The starting design is a helical minibinder of 74 residues, set against a low-complexity protein from Cyanophyceae.

Target sequence: MNRDELIRRYAAGERNFSGVNLDVDLSGIDLSGADFSGNKMDEFYFARAILKRASFVNTRLAQSCLNVADLTEADLRGADLRRASLDVANLANADLRGARFYETSFDRANLTGANLSGTDLGGCIMWEANLTGANLEGSSLRRTAFRNTIMPDGTIRNS

Starting binder sequence: MSVEEFFSELLSEEEYEKFIRDNPRAPEYLLELYEEHGISLEEAKKVAKEILKAFSQGKNRNYRIFFREVLKRI

The two are predicted to dock like this:
Amino acid sequence: MNRDELIRRYAAGERNFSGVNLDVDLSGIDLSGADFSGNKMDEFYFARAILKRASFVNTRLAQSCLNVADLTEADLRGADLRRASLDVANLANADLRGARFYETSFDRANLTGANLSGTDLGGCIMWEANLTGANLEGSSLRRTAFRNTIMPDGTIRNS
Amino acid sequence: MSVEEFFSELLSEEEYEKFIRDNPRAPEYLLELYEEHGISLEEAKKVAKEILKAFSQGKNRNYRIFFREVLKRI
Repeated sequence: MNRDELIRRYAAGERNFSGVNLDVDLSGIDLSGADFSGNKMDEFYFARAILKRASFVNTRLAQSCLNVADLTEADLRGADLRRASLDVANLANADLRGARFYETSFDRANLTGANLSGTDLGGCIMWEANLTGANLEGSSLRRTAFRNTIMPDGTIRNS
Repeated sequence: MSVEEFFSELLSEEEYEKFIRDNPRAPEYLLELYEEHGISLEEAKKVAKEILKAFSQGKNRNYRIFFREVLKRI
């Protein structure tokens, strides 16, 4: 399914794209509420995509670019985000439980209210990320890169 | 030389605007690489050129991946 066909089907009300092979460049389009669960989307390009309440449950997103994407309230449970870039992404109230991270960038990302409980954030970049109200219970922060990062309690962390 | 001045030698104004639109943190990241790893200006241009080449060719546009791979070769 190419980009134009995806746009047409989405405009017609289709939301279930689980199991659908898609072209990799999905930048700048509104796919809010779309279901991509279980898909192989490694190295996909979602720059500036609108993905509010989209599902990426158990989706492969390794090395993908989600820079400047709006992932507000997205379901990312079990997603593979290793080496993904989410610079300046909006992940407010997203569910990231069970997601995999390594060398993942959240540089200036909005993670307010996000559920990261139990995750291993080691090797992630959190420069200027906003984690206000995020759930980090049981998560590992060893070797996570903090610089001017707003922590869940609102305090600023720099290492 | 600033990171913006650096890119002015590699990109048209239109190309630079598109790159920054999608990668607003790339200029600061390149500056950190230059300062942190002692990368020369010529090496920094090489890294940026590879990212822009990938971007223009529709290949994987995750600039952080390309920076890491080029650093391994330097």

The binder rests on a patch of target loops using two stretches of its chain. The first runs from R21, in helix 2, through a loop to R25, in helix 3, and spans the target's Y45, R48, N67, V88 and D107. The second runs from N62, in a loop, to R68, in helix 5, and faces the target's Q63, R83, D87 and E103.

The structures and binding effects described here may be plausible, but all are computed and none is measured. Each step edits the working design, meaning the best binder so far, and is compared with it.

## Step 1: E28R and E32A

Q: How is predicted binding affected by E28R with E32A?

A: Negatively, by a wide margin. Both positions lie in binder helix 3, where E28 has no consistent contact and E32 only grazes the target's W127 and R147. The variant cannot be placed confidently on the target. Making the helix more positive near the target's arginines may be unfavorable, but such sparse contacts do not settle the cause. Neither edit is kept.

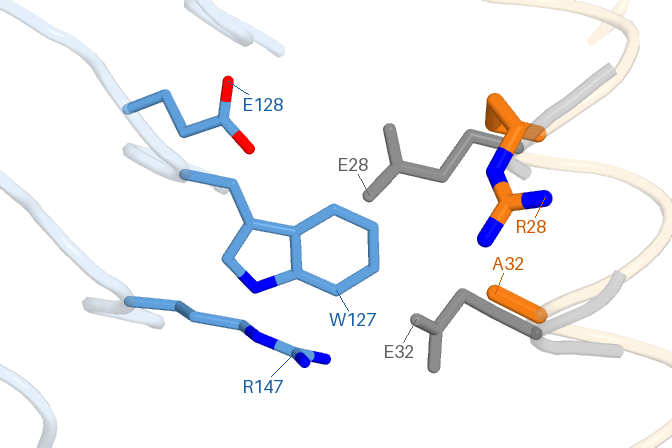
E32A and E28R are shown with the target's W127, E128 and R147, with old side chains gray, new ones orange and target residues blue. Here and below, any dashes link polar atoms that lie close in one sampled model; the text counts only contacts that most of the models share.

## Step 2: E28H and N62L

Q: Are E28H and N62L tolerated without loss of predicted affinity?

A: No, a great deal is lost, and the pose becomes uncertain. The binder's loop residue N62 hydrogen-bonds to the target backbone at Q63, S64 and R83, which a leucine side chain cannot do. That is the likelier cause, although E28H in helix 3 may contribute. Both are dropped.

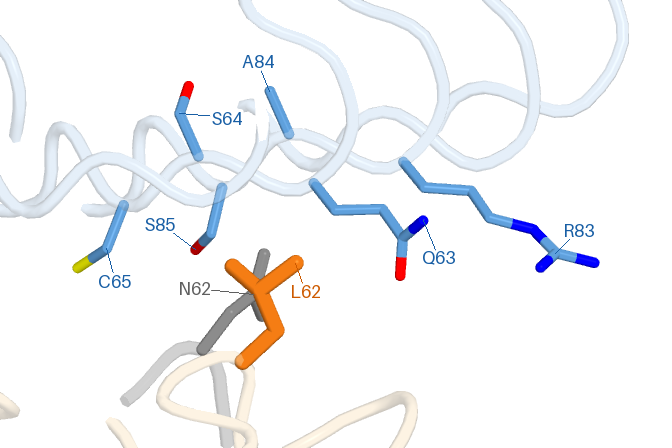
N62L is shown with the target's Q63, S64 and R83.

## Step 3: D22Y

Q: Can you tell me how predicted binding shifts, if at all, with D22Y?

A: It shifts sharply downward. From its loop, the binder's D22 hydrogen-bonds to the target's Y45, lies against Y45 and A47, forms a salt bridge with R48, and bonds through its backbone to N67. Tyrosine is bulky and uncharged, so it probably cannot reproduce this network. No reliable pose emerges, and D22 stays.

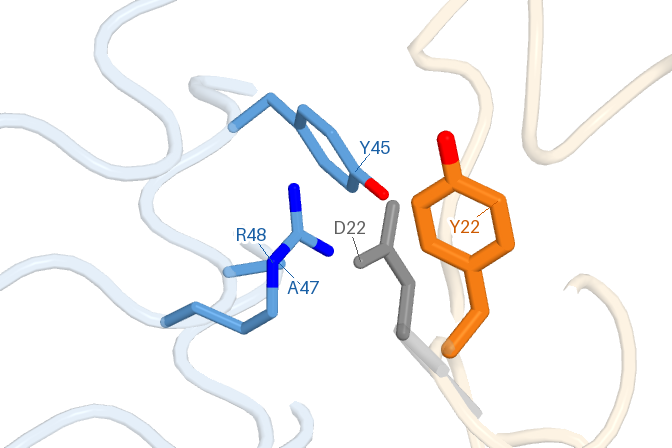
D22Y is shown with the target's Y45, A47 and R48.

## Step 4: R25G

Q: Quick check on R25G: predicted gain, loss, or wash?

A: Loss. In binder helix 3, R25 lies across the target's D87, V88, D107 and R108 and pairs with the charge of D107. Glycine merely brushes R108. The binder's P24 and R61 find new contacts, while N62 and I65 give some up. The arginine's reach and salt bridge seem to outweigh any repulsion from the target's R108 and R147, and it stays.

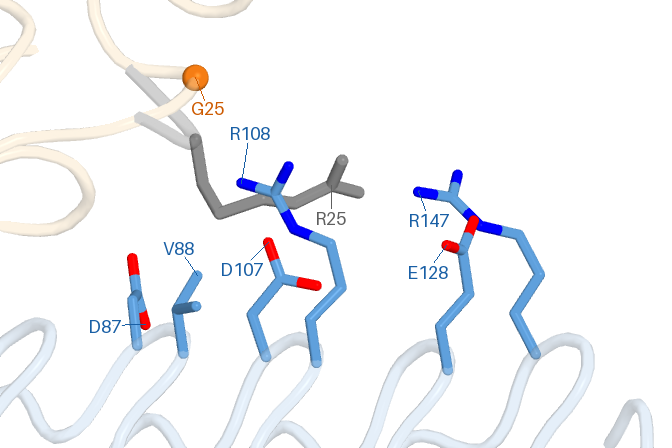
R25G is shown with the target's D87, V88, D107 and R108.

## Step 5: N62H and R64E

Q: Judge the variant with N62H and R64E: does predicted binding drop?

A: Yes, steeply, leaving no dependable pose. R64, in binder helix 5, forms salt bridges with the target's D87 and D107, so glutamate would bring a negative charge to an acidic spot. Histidine may also fit poorly where N62 bonds to the target backbone. Either could account for the drop, and neither is kept.

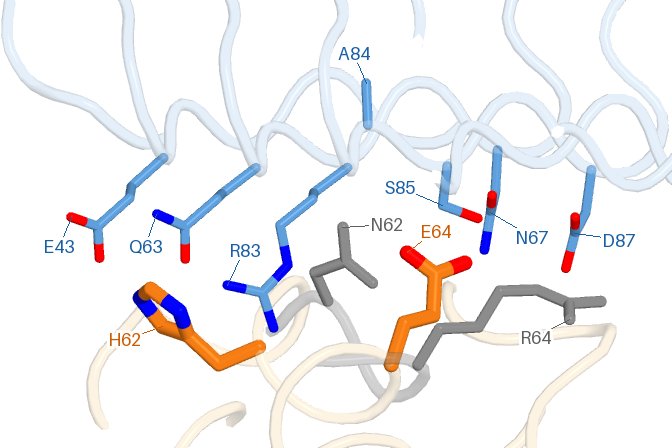
N62H and R64E, laid onto the earlier design's pose, are shown with the target's Q63, R83 and D87.

## Step 6: N23R, R61L, R68Y and E69K

Q: Is the variant with N23R, R61L, R68Y and E69K predicted to be a poorer binder than the working design?

A: Yes, a much poorer one, whose placement is unresolved. The edits replace the binder's N23, which hydrogen-bonds to the target's N67, and R68, which forms a salt bridge with E103. The binder's R61 and E69 have little or no contact. Losing those polar pairings could explain the result, but the four edits cannot be separated. All are discarded.

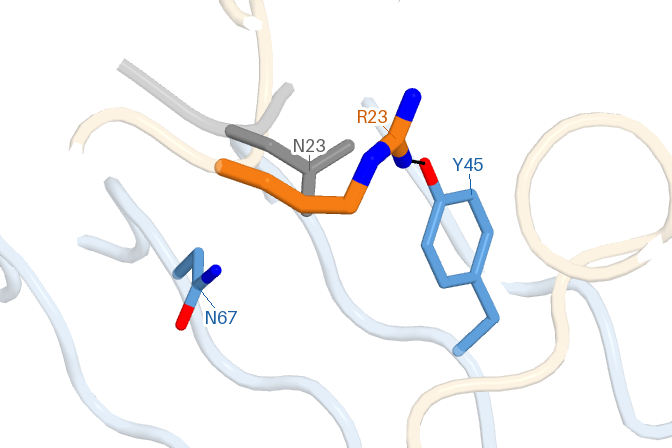
N23R is shown with the target's Y45 and N67.

## Step 7: D22A, R25G, F55Y and N60P

Q: How is predicted binding affected by D22A, R25G, F55Y and N60P together?

A: Very negatively, with no trustworthy pose. Alanine cannot keep the binder's D22 salt bridge to the target's R48, and R25G already lowers predicted binding alone. The binder's F55 and N60 hardly engage the target, so the first two edits are the stronger suspects. The working design is unchanged.

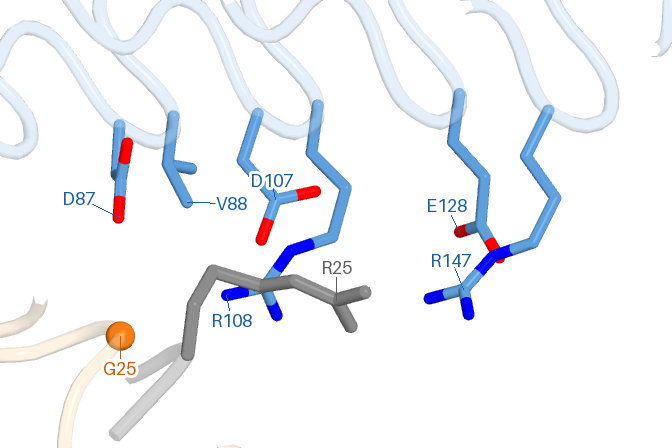
R25G is shown with the target's D87, V88, D107 and R108.

## Step 8: N23S and R61I

Q: Are N23S and R61I tolerated without loss of predicted affinity?

A: No, the loss is large, and the binder has no clear placement. Serine may be too short to inherit N23's hydrogen bond to the target's N67. The binder's R61 only skims the target's Y45, but branched isoleucine could constrain its loop. As in step 6, both positions change together, leaving their shares unknown. Neither edit is kept.

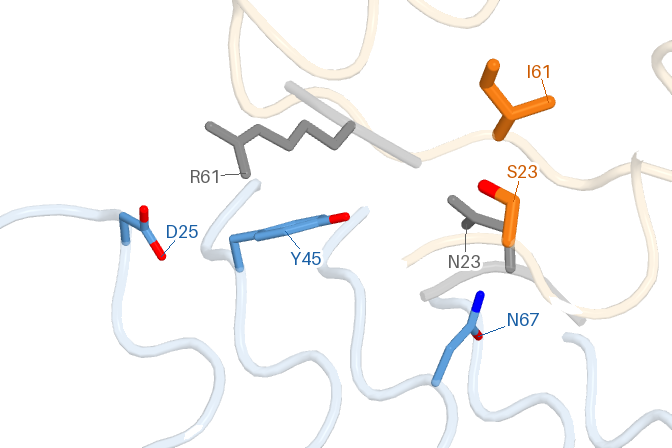
N23S and R61I are shown with the target's D25, Y45 and N67.

## Step 9: F55P

Q: How does predicted binding shift, if at all, with F55P?

A: It shifts far downward, and no firm pose is found. The binder's F55 makes only glancing contact with the target's Y45, too little to explain this. It sits in helix 4, however, and proline lacks the backbone NH that helical hydrogen bonds need. Damage to the binder's own fold is a reasonable inference. The edit is dropped.

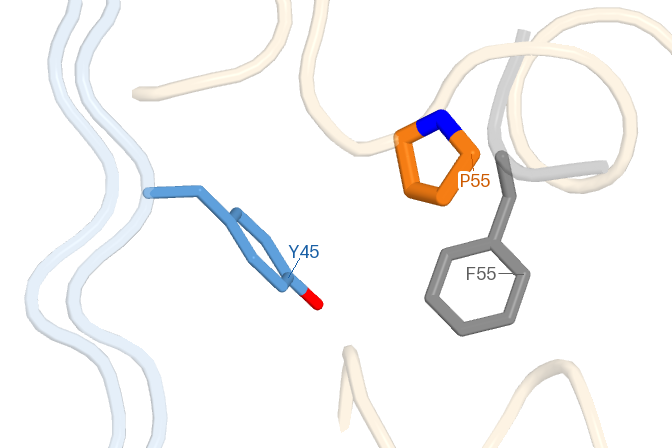
F55P, laid onto the earlier design's pose, is shown with the target's Y45.

## Step 10: F7M and N60R

Q: Quick check on F7M with N60R: predicted gain, loss, or wash?

A: Gain. Position 7, in binder helix 1, stays off the interface. In the loop, N60 has no lasting contact, whereas the longer, positive R60 forms a salt bridge with the target's D25 and lies against Y45. This makes N60R the likelier contributor, though it is not tested alone.

Elsewhere, the binder's Y29 gains a hydrogen bond to the target's D107, while the N23 bond to N67 and the R64 bridge to D107 lapse. Both edits enter the working design.

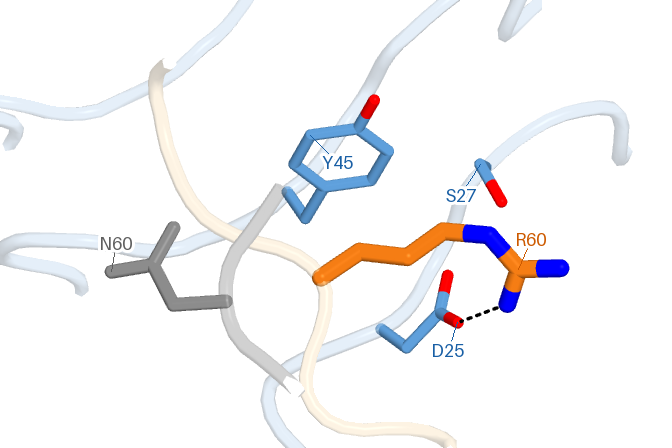
N60R is shown with the target's D25, S27 and Y45, with the old binder laid onto the new pose.

## Step 11: F55Y, I65V, R68K and I74L

Q: Judge the variant with F55Y, I65V, R68K and I74L: does predicted binding drop?

A: No, it climbs. In the working design, the binder's R68 bonds to the backbone of the target's R83 but crowds its positive charge. K68 instead forms a salt bridge with E103. Also in helix 5, the smaller V65 rests on the target's Q63, where I65 rests on E43. The binder's Y55 just reaches Y45, and position 74 stays clear of the target.

The binder's N23 regains its bond to N67, and E32 engages the target's W127 and R147, while Y29 loses contacts. Better charge pairing may explain the gain, but no single edit can claim it. All four are carried forward.

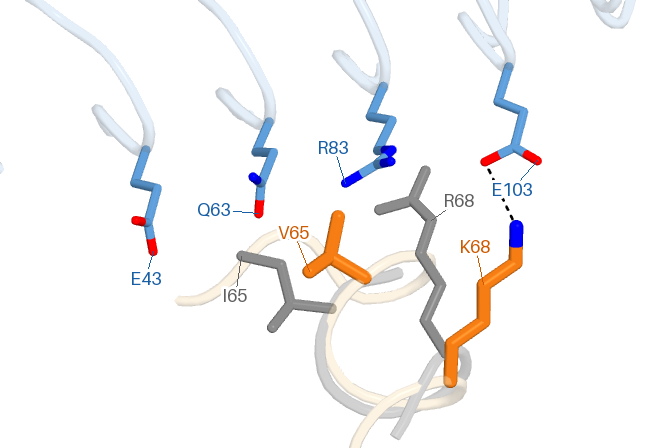
R68K and I65V are shown with the target's E43, Q63, R83 and E103.

## Step 12: R21Y

Q: Is the R21Y variant predicted to be a poorer binder than the working design?

A: No, it is a better one. In binder helix 2, R21 holds a positive charge close to the target's R48. Tyrosine removes that charge and sets its ring against R48. Aromatic rings pair well with arginine, so the edit probably turns repulsion into useful packing. Y21 joins the working design.

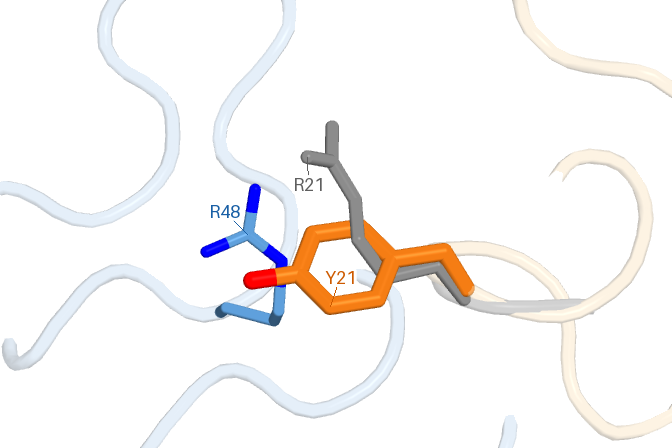
R21Y is shown with the target's R48.

## Step 13: D22K, N23D, E32M and Y55W

Q: How is predicted binding affected by D22K, N23D, E32M and Y55W together?

A: Negatively and heavily, with the pose left in doubt. D22K reverses the charge facing the target's R48, and N23D alters the hydrogen-bond partner of its N67. E32M removes the charge paired with the target's R147, while Y55W adds bulk at a marginal contact. Several of these could hurt, and none is kept.

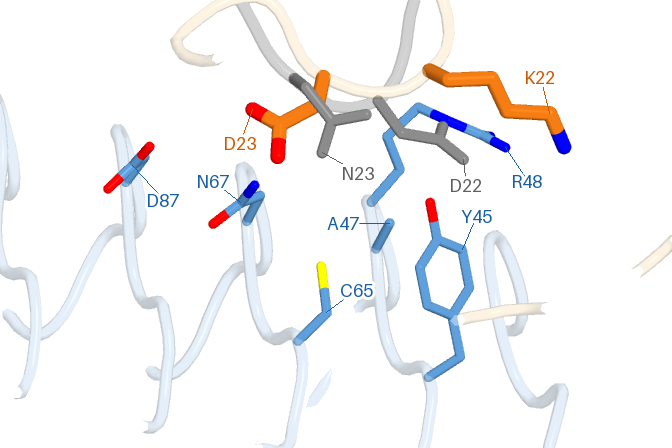
D22K and N23D, laid onto the earlier design's pose, are shown with the target's Y45, R48 and N67.

## Step 14: D22E

Q: Is D22E tolerated without loss of predicted affinity?

A: No, affinity falls a long way, and no convincing pose remains. Glutamate keeps the charge but is one carbon longer. The binder's D22 meets the target's Y45, A47, R48 and N67 at once, so this site appears to need aspartate's reach as well as its charge. D22 stays.

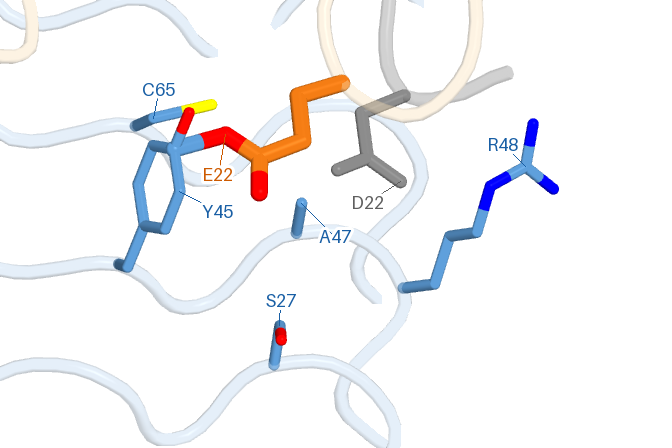
D22E is shown with the target's Y45, A47 and R48.

## Step 15: R64N

Q: Can you tell me how predicted binding shifts, if at all, with R64N?

A: It shifts strongly downward, and the binder cannot be reliably positioned. The binder's R64 bridges the target's D87 and D107 and both touches and hydrogen-bonds to S105. Asparagine is polar but short and neutral. Consistent with step 5, this acidic patch seems to need a long, positive side chain. R64 stays.

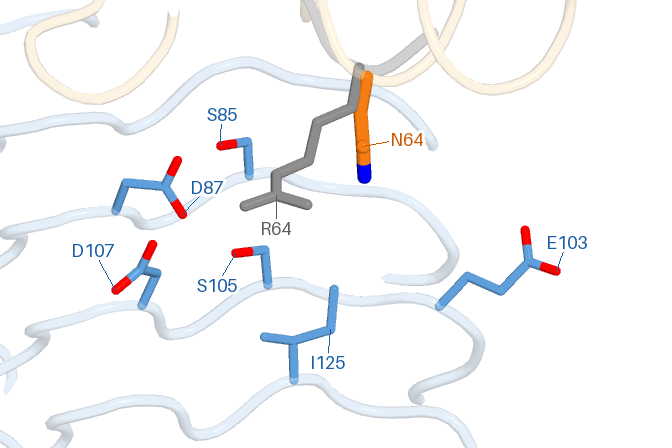
R64N is shown with the target's D87, S105 and D107.

## Step 16: V65Y

Q: Quick check on V65Y: predicted gain, loss, or wash?

A: Loss. The binder's V65 nestles against the target's Q63, whereas tyrosine gives up that contact and only grazes R83. Since isoleucine and valine both find packing here, the site probably suits a compact aliphatic group better than a large ring. V65 stays.

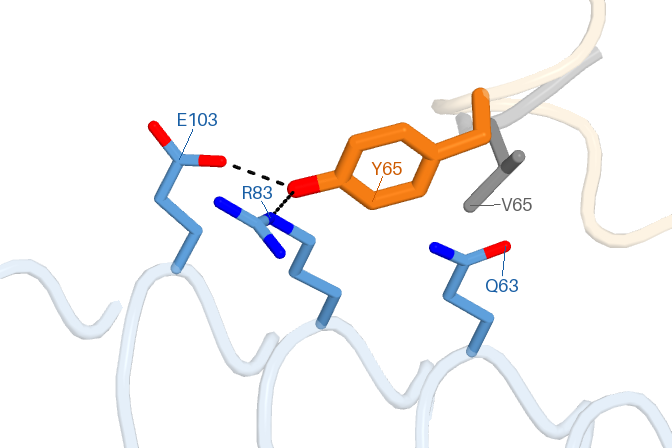
V65Y is shown with the target's Q63, R83 and E103.

## Step 17: D22Y, R25M, E32Q and R60M

Q: Judge the variant with D22Y, R25M, E32Q and R60M: does predicted binding drop?

A: Yes, by a lot, although a pose is obtained. The binder's Y22 touches the target's S27 and A47 but loses the bonds to Y45 and R48. M25 keeps much of arginine's packing without its salt bridges to the target's D107 and E128, and Q32 loses the bridge to R147. M60 still lies against Y45 and adds a backbone hydrogen bond to it.

The binder's Y21 and E28 gain contacts, while N62 loses its bonds to the target's Q63 and S64. Packing apparently cannot replace the lost polar network, though the edits are not isolated here. None is kept.

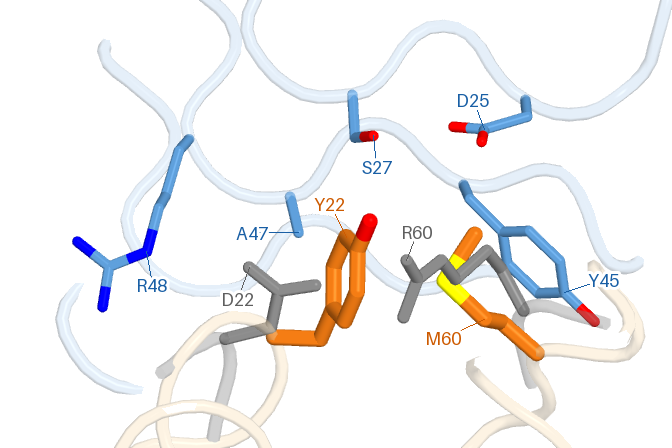
D22Y and R60M are shown with the target's S27, Y45, A47 and R48.

## The final design

The best design comes from step 12 and carries F7M, R21Y, F55Y, N60R, I65V, R68K and I74L. It is predicted to bind far better than the start, with a confidently modelled interface.

Final binder sequence: MSVEEFMSELLSEEEYEKFIYDNPRAPEYLLELYEEHGISLEEAKKVAKEILKAYSQGKRRNYRVFFKEVLKRL

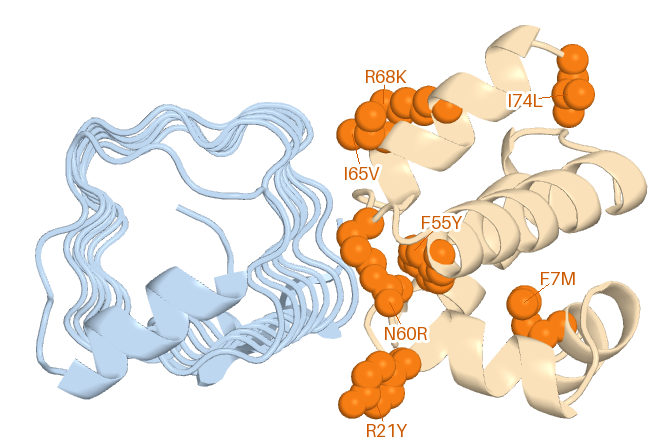
The whole final complex is shown with the target pale blue, the binder pale orange and the side chains that differ from the start as orange spheres.

## What this target wants

The predictions favor closely fitted charge pairs. Single edits give the clearest support for aspartate at binder position 22, facing the target's Y45 and R48, arginine at 25, reaching D107 and E128, and arginine at 64, bridging D87 and D107. They also favor tyrosine at 21, against the target's R48, and a compact aliphatic residue at 65, against Q63.

Other preferences rest on grouped edits and modelled contacts. The binder's N23 and N62 supply hydrogen bonds to the target's N67 and backbone, respectively, and P24 covers V68 and V88. The binder's Y63 bonds to the target's D87, while E32 pairs with R147, R61 with E43, and K68 with E103. The binder's R60 lies against Y45, though its salt bridge to the target's D25 does not persist.

The predictions argue against a positive charge at binder position 21, even a conservative swap at 22, short or neutral replacements for the arginines at 25 and 64, a large ring at 65, and proline at 55 in helix 4.